# Shaping a minibinder for ribosomal protein bL9

The target is large ribosomal subunit protein bL9 from Planctomycetota, possibly a single domain of it. Its site is a set of strands and flanking loops that mix nonpolar and charged side chains.

Target sequence: MKVLELLLVQDVPKLGRKGEIVKVKNGYGRNFLLPNKMASTVTKESLRQLEVEKKRQLQLELAKKEELKKMAKVLEVSTCNIEIKANEEGKLFGSISYATISEVFQKMGFDVKAEDIELEDASRYPIKELGIFPIQIRLHPEITAKGKVWVVPETES

Starting binder, 65 residues: GSAEARARVRRLARAIIRAVRYMRRRGEDAGDEWIEFIKVQGKQNGLSDEEVEKAIRMVREALAQ

Predicted complex (target, then binder):
Amino acid sequence: MKVLELLLVQDVPKLGRKGEIVKVKNGYGRNFLLPNKMASTVTKESLRQLEVEKKRQLQLELAKKEELKKMAKVLEVSTCNIEIKANEEGKLFGSISYATISEVFQKMGFDVKAEDIELEDASRYPIKELGIFPIQIRLHPEITAKGKVWVVPETES
Amino acid sequence: GSAEARARVRRLARAIIRAVRYMRRRGEDAGDEWIEFIKVQGKQNGLSDEEVEKAIRMVREALAQ
Repeated sequence: MKVLELLLVQDVPKLGRKGEIVKVKNGYGRNFLLPNKMASTVTKESLRQLEVEKKRQLQLELAKKEELKKMAKVLEVSTCNIEIKANEEGKLFGSISYATISEVFQKMGFDVKAEDIELEDASRYPIKELGIFPIQIRLHPEITAKGKVWVVPETES
Repeated sequence: GSAEARARVRRLARAIIRAVRYMRRRGEDAGDEWIEFIKVQGKQNGLSDEEVEKAIRMVREALAQ
């Protein structure tokens, strides 16, 4: 029985993971794996190409994480300021939602989605009064920015 | 800065005073975080560092009363 060594270029169930070298029957490799681009021949060039692509993807991931870390630091020194009508006792006539907070951040130039925002004290949501409300903004599973929402009354002109 | 920018910052300063006094009545401490609020808003409206510091002193004096 002749066997063929192939480099997997994608995960193949019950055979191996991307980047593994596997030994398969010649017909399976030549008539299935190779034509369907599930594997390639093991050569110095194919291994080098795999290493180059792995390094490129790692560099892109590291660059994205670094960009998000910089964004988190800017968010932590930025204020989300909301001016809204309130009665003399400091209660709002309506309420402030995560959608409203997201809109303010977007106007400030931050691509922050409502689902990524959470009050540190969930019992104060929705916001119905003046004050400072600490929030967390999830930018990445490993990166969370701590920010603040300032709710101040509209001043009469 | 322009006279409009100074007026805008003074209105925000008065709004901060109202909000901080409300927080104090609730037993909450705003600390010095309102200072950064004024610095950011003042610079966004083109105020000089001296004008920003003047606004900060105004709020500090009002909150001390």

All structures and outcomes here are computed predictions, untested by experiment. Each round changes the parent sequence, meaning the best design so far. Changed residues belong to the binder, and their contact partners to the target.

## Round 1: A15L/R26K

Problem: A15 rests against V152 and P153, and R26 forms a salt bridge with E129. In what direction, if any, would A15L/R26K move binding?

Solution: Sharply downward, in the prediction. No reliable bound arrangement emerges, so contacts cannot show which change is responsible.

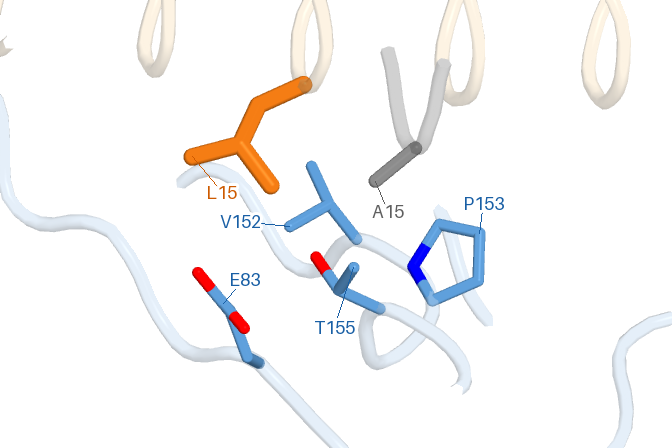
A15L beside target E83, V152, P153 and T155, with the old side chain gray, the new one orange and target residues blue. Each close-up shows one of several predicted models, with close polar atoms joined by dashes; the discussion ignores those that don't recur across predictions.

## Round 2: A15M/E36P

Problem: A15 touches V152 and P153, while E36, in helix 2, has no steady partner. Is the A15M/E36P version a better binder?

Solution: No, the two are predicted to be on par, so the parent sequence stays. M15 keeps alanine's contacts and reaches E83, suggesting room for a flexible side chain.

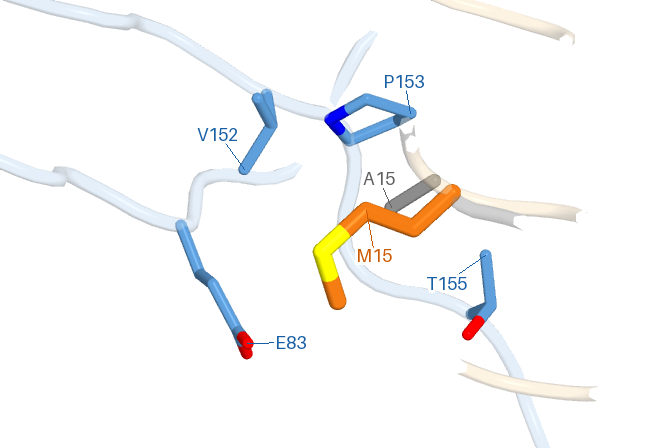
A15M beside target E83, V152, P153 and T155.

## Round 3: R26N/W34Y

Problem: R26 pairs with E129, and W34 lies against W150. Does R26N/W34Y disrupt association?

Solution: Yes, predicted association is severely disrupted, with no dependable placement. Losing the positive charge or shrinking the aromatic surface could each contribute.

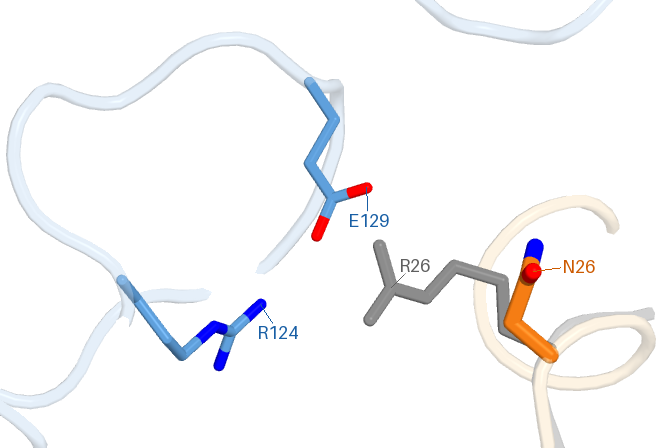
R26N beside target R124 and E129.

## Round 4: A15D/E28D/V40M

Problem: A15 meets V152 and P153, loop residue E28 pairs with R124, and V40 grazes V77. True or false: A15D/E28D/V40M would favor binding.

Solution: False; it is expected to disfavor binding strongly. The complex is uncertain, but a charge beside nonpolar V152 and P153 may be costly.

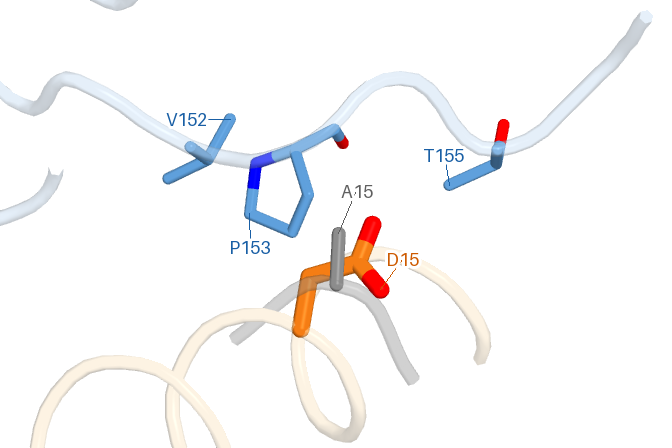
A15D beside target V152, P153 and T155.

## Round 5: M23F/E33S

Problem: M23 sits against G131 and I132, while E33 touches W150 and pairs with K148. Does M23F/E33S hold on as well as before?

Solution: No, its predicted hold is far weaker, with no clear docking position. Serine cannot keep the salt bridge, and a rigid ring may not fit methionine's space.

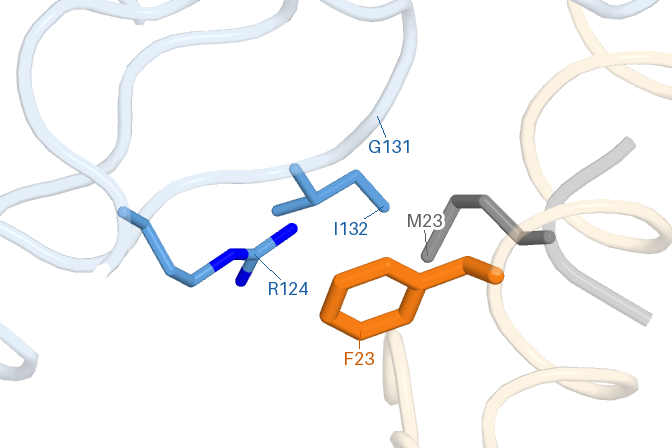
M23F beside target R124, G131 and I132.

## Round 6: A19Y/E28Y/F37K

Problem: A19 touches V152, E28 pairs with R124, and F37 covers N81 and W150. Which way, if any, would A19Y/E28Y/F37K move binding?

Solution: Steeply downward, as modelled. No trustworthy complex forms, perhaps because a salt bridge and an aromatic contact are removed together.

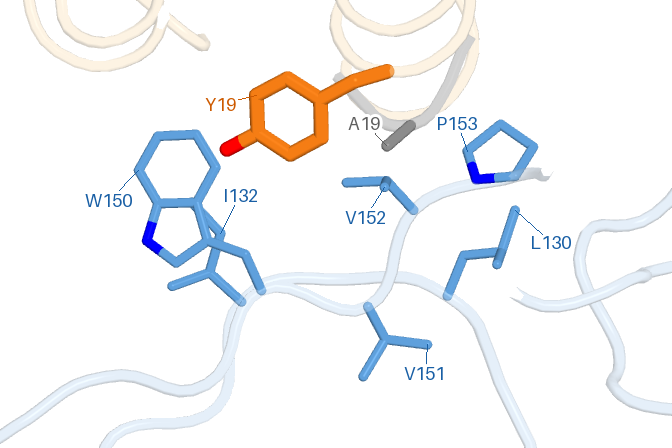
A19Y among target L130, I132, W150 and V152.

## Round 7: R26S/E28F/Q41D

Problem: R26 and E28 pair with E129 and R124 respectively, and Q41 brushes N81. Does R26S/E28F/Q41D make a better binder?

Solution: No, it is predicted to be much poorer, and its placement is unresolved. Losing the complementary charges is a plausible cause.

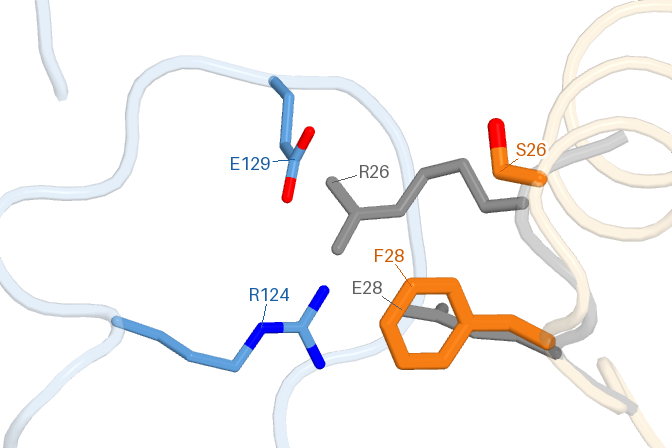
E28F and R26S near target R124 and E129, overlaid on the earlier design's pose.

## Round 8: R11L/F37M/Q41S

Problem: F37 contacts N81 and W150, while R11 skims T155 and Q41 skims N81. Does R11L/F37M/Q41S disrupt association?

Solution: Yes, severely, in a prediction that leaves the binder's position uncertain. The ring beside W150 may be missed, though its effect is not isolated.

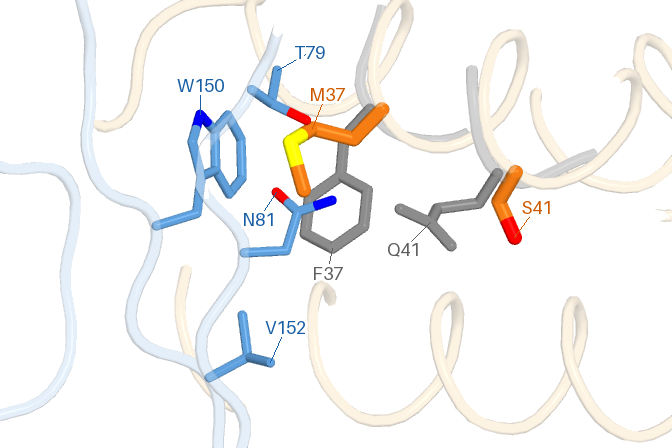
F37M and Q41S near target T79, N81, W150 and V152, overlaid on the earlier design's pose.

## Round 9: Y22W/M23F/F37D

Problem: Y22 touches E89, G90 and L130 and hydrogen-bonds to E129; M23 meets G131 and I132; F37 meets N81 and W150. True or false: Y22W/M23F/F37D would favor binding.

Solution: False; computed binding is far worse, with no convincing arrangement. Bulkier rings may crowd the site, and aspartate probably suits W150 poorly.

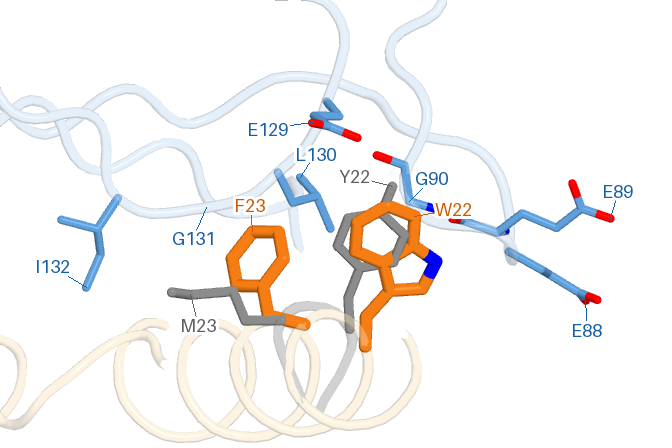
Y22W and M23F near target E89, G90, E129 and I132, overlaid on the earlier design's pose.

## Round 10: A15S/A19L/K39R

Problem: A15 and A19 touch V152, A15 also meets P153, and K39 has no steady partner. Does A15S/A19L/K39R hold on as well as before?

Solution: Yes, and far better in the prediction, so it becomes the parent sequence. S15 hydrogen-bonds to T155 and the P153 backbone, L19 reaches L130, G131 and W150, and R39 has no lasting contact. Binder R18 and Q41 gain hydrogen bonds to the E154 backbone and N81 respectively. Leucine probably fills nonpolar space while serine's small hydroxyl secures the polar edge, but their contributions cannot be separated.

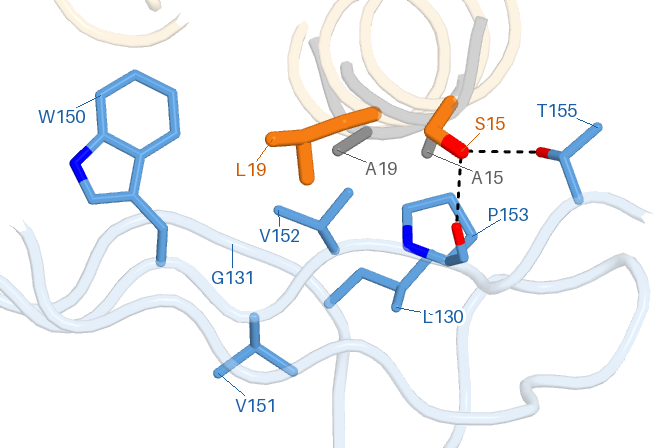
A19L and A15S among target L130, G131, W150, P153 and T155.

## Round 11: R14I/L19I/F37V

Problem: R14 touches T155 and hydrogen-bonds to the E156 backbone; L19 meets L130, G131 and W150; F37 spans T79, N81, W150 and V152. In what direction, if any, would R14I/L19I/F37V move binding?

Solution: Far downward, as computed. The binder shifts, I14 loses steady contact, I19 trades L130 for V152, and V37 keeps only T79. These branched side chains may lack the necessary reach.

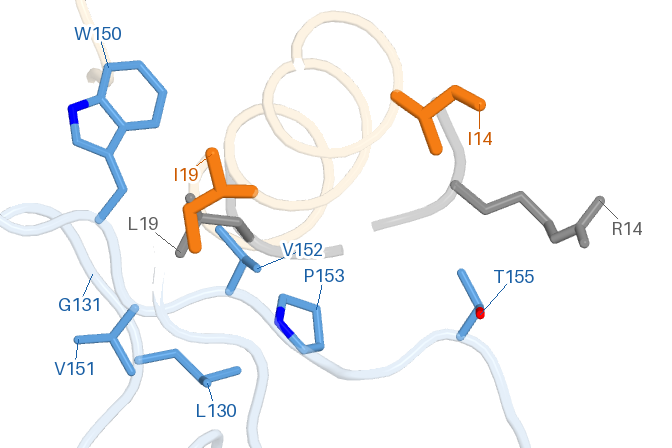
L19I and R14I among target L130, W150, V152 and T155.

## Round 12: R11K/R14Y/I16L

Problem: R11 touches S157, R14 engages T155 and E156, and I16 has no steady partner. Is R11K/R14Y/I16L the better binder?

Solution: No, it is predicted to be poorer. K11 reaches T155 and L16 reaches W150, but Y14 makes no lasting contact. Losing arginine's hydrogen bond to the target backbone may outweigh those gains.

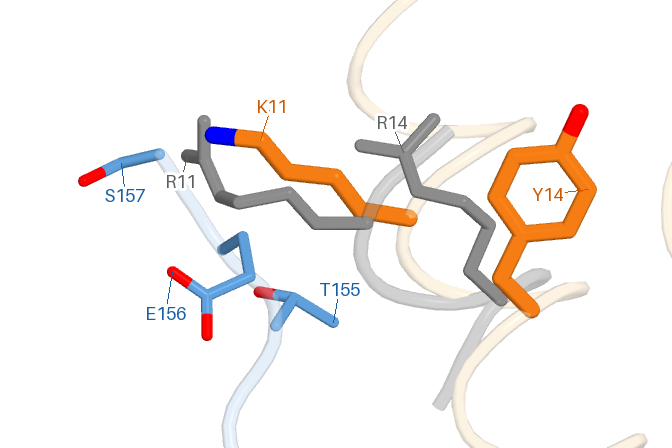
R11K and R14Y beside target T155, E156 and S157.

## Round 13: Y22H/F37H

Problem: Y22 touches E89, G90 and L130 and hydrogen-bonds to E129, while F37 spans T79, N81, W150 and V152. Does Y22H/F37H disrupt association?

Solution: No, predicted association is essentially unaffected, and the parent sequence stays. H22 keeps only G90, while H37 gives up V152 but hydrogen-bonds to N81. A loss at one position may offset a gain at the other.

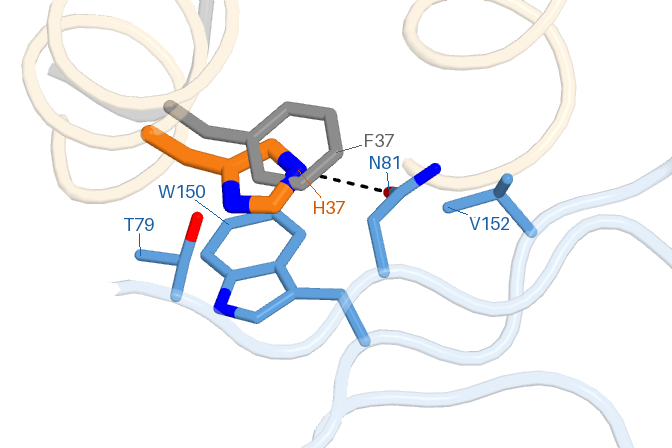
F37H beside target T79, N81, W150 and V152.

## Round 14: Y22K/M23V/W34L

Problem: Y22 lies along E89, G90 and L130, M23 against G131 and I132, and W34 against W150. True or false: Y22K/M23V/W34L would favor binding.

Solution: False; modelled binding suffers greatly, and no settled complex appears. Removing the rings and shortening methionine probably strips away too much contact surface.

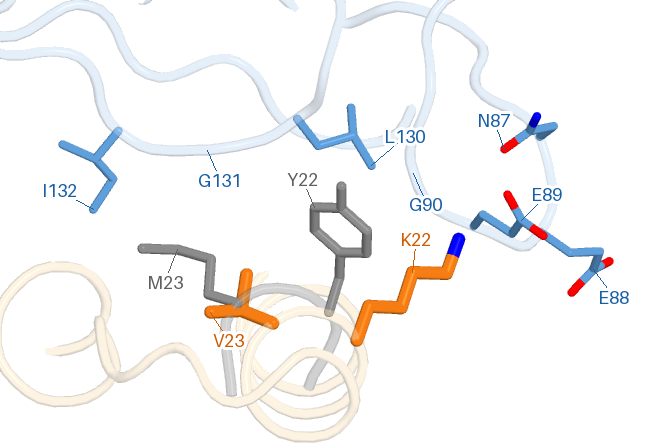
Y22K and M23V near target E89, G90, L130, G131 and I132.

## Round 15: Y22L/E33L/F37S

Problem: Y22 hydrogen-bonds to E129, E33 pairs with K148, and F37 spans T79, N81, W150 and V152. Does Y22L/E33L/F37S hold on as well as before?

Solution: No, it is expected to hold on less well. L22 still touches E89, G90 and L130, and L33 meets I132, K148 and W150, but S37 retains only W150. The missing polar bonds and reduced coverage may both matter.

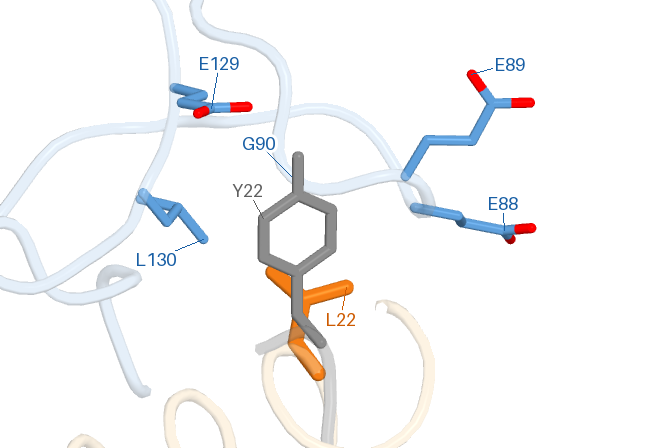
Y22L beside target E89, G90, E129 and L130.

## Round 16: L19I/F37L

Problem: L19 and F37 both contact W150, with L19 also reaching L130 and F37 reaching N81. Which way, if any, would L19I/F37L move binding?

Solution: Sharply downward, in a prediction with no reliable placement. Both replacements remain nonpolar, suggesting that shape matters at one or both positions.

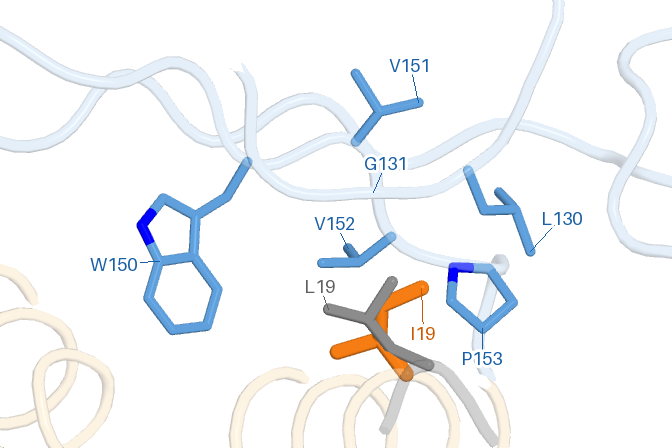
L19I among target L130, G131, W150 and V152.

## Round 17: F37H/Q44M

Problem: F37 spans T79, N81, W150 and V152, while Q44, farther along helix 2, has no steady partner. Does F37H/Q44M make a better binder?

Solution: Yes, it is predicted to bind better and becomes the parent sequence. H37 hydrogen-bonds to T79 and N81 while still touching W150, and M44 reaches M108. Binder R11 gains a salt bridge with E83, though Y22 loses its bond to E129. A polar ring seems suited to this mixed surface, and methionine may extend the nonpolar contact; neither change is tested alone.

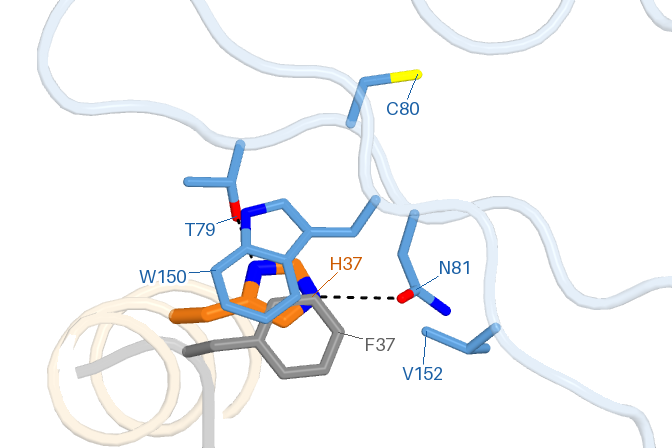
F37H beside target T79, C80, N81, W150 and V152.

## Round 18: R14L/W34V

Problem: R14 touches T155 and now hydrogen-bonds to the S157 backbone, while W34 leans on W150. Does R14L/W34V disrupt association?

Solution: Yes, computed association weakens. V34 still meets W150, but L14 only grazes T155, and binder S15 loses its bond to P153. A looser grip on the target's tail may contribute.

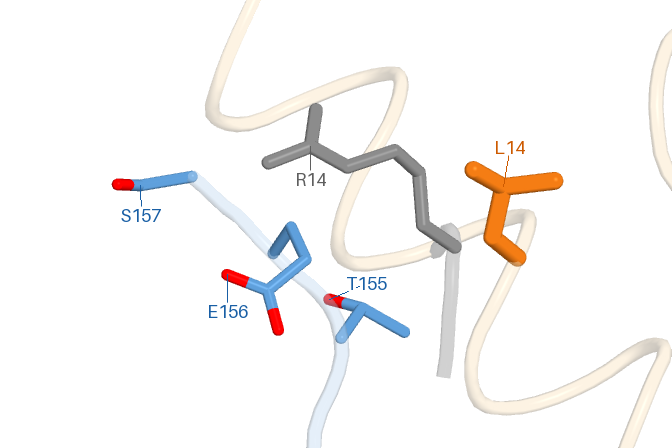
R14L beside target T155, E156 and S157.

## Round 19: L12N/M23Y

Problem: L12 brushes N81, and M23 rests on I132. True or false: L12N/M23Y would favor binding.

Solution: False; predicted binding is far worse, with no credible complex. Tyrosine may fit poorly beside I132, or polar N12 may unsettle the binder's fold.

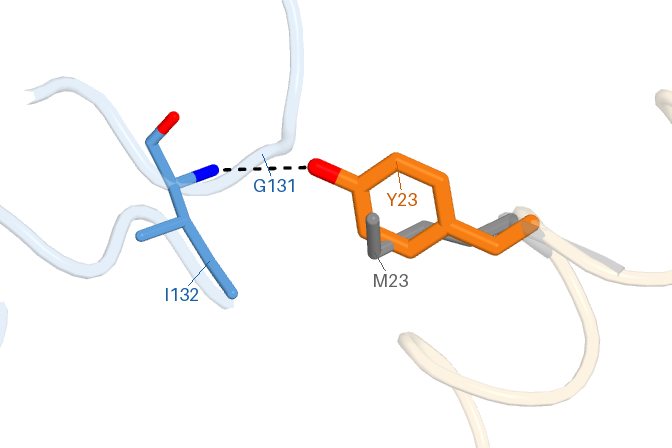
M23Y beside target G131 and I132.

## What this target wants from a binder

The best design carries A15S/A19L/F37H/K39R/Q44M, from rounds 10 and 17, and is predicted to bind far better than the start, with a confidently modelled interface.

Final sequence: GSAEARARVRRLARSIIRLVRYMRRRGEDAGDEWIEHIRVQGKMNGLSDEEVEKAIRMVREALAQ

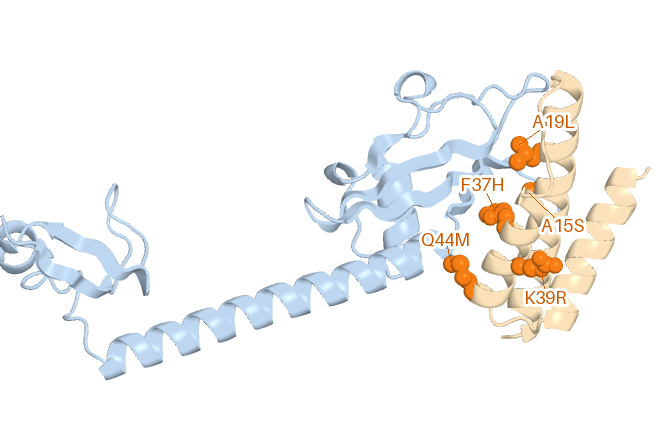
The final complex, with the target pale blue, the binder pale orange and side chains that differ from the start as orange spheres.

The predictions favor two helices gathered around target W150, which binder I16, L19, E33, W34 and H37 all touch. On helix 1, they favor leucine at 19, tyrosine at 22 against the target's loops, and flexible methionine at 23 against I132. Hydrogen-bond donors at 14, 15 and 18 (arginine, serine and arginine) hold the backbone of the target's tail. On helix 2, they favor glutamate at 33 facing K148, tryptophan at 34, a ring at 37, where histidine also bonds to T79 and N81, and methionine at 44 beside M108.

The predictions disfavor designs with isoleucine at 19, rings or valine at 23, non-aromatic residues at 37, or replacements for binder R14, R26, E28, E33 or W34. Because every round combines changes, each of these preferences remains an inference.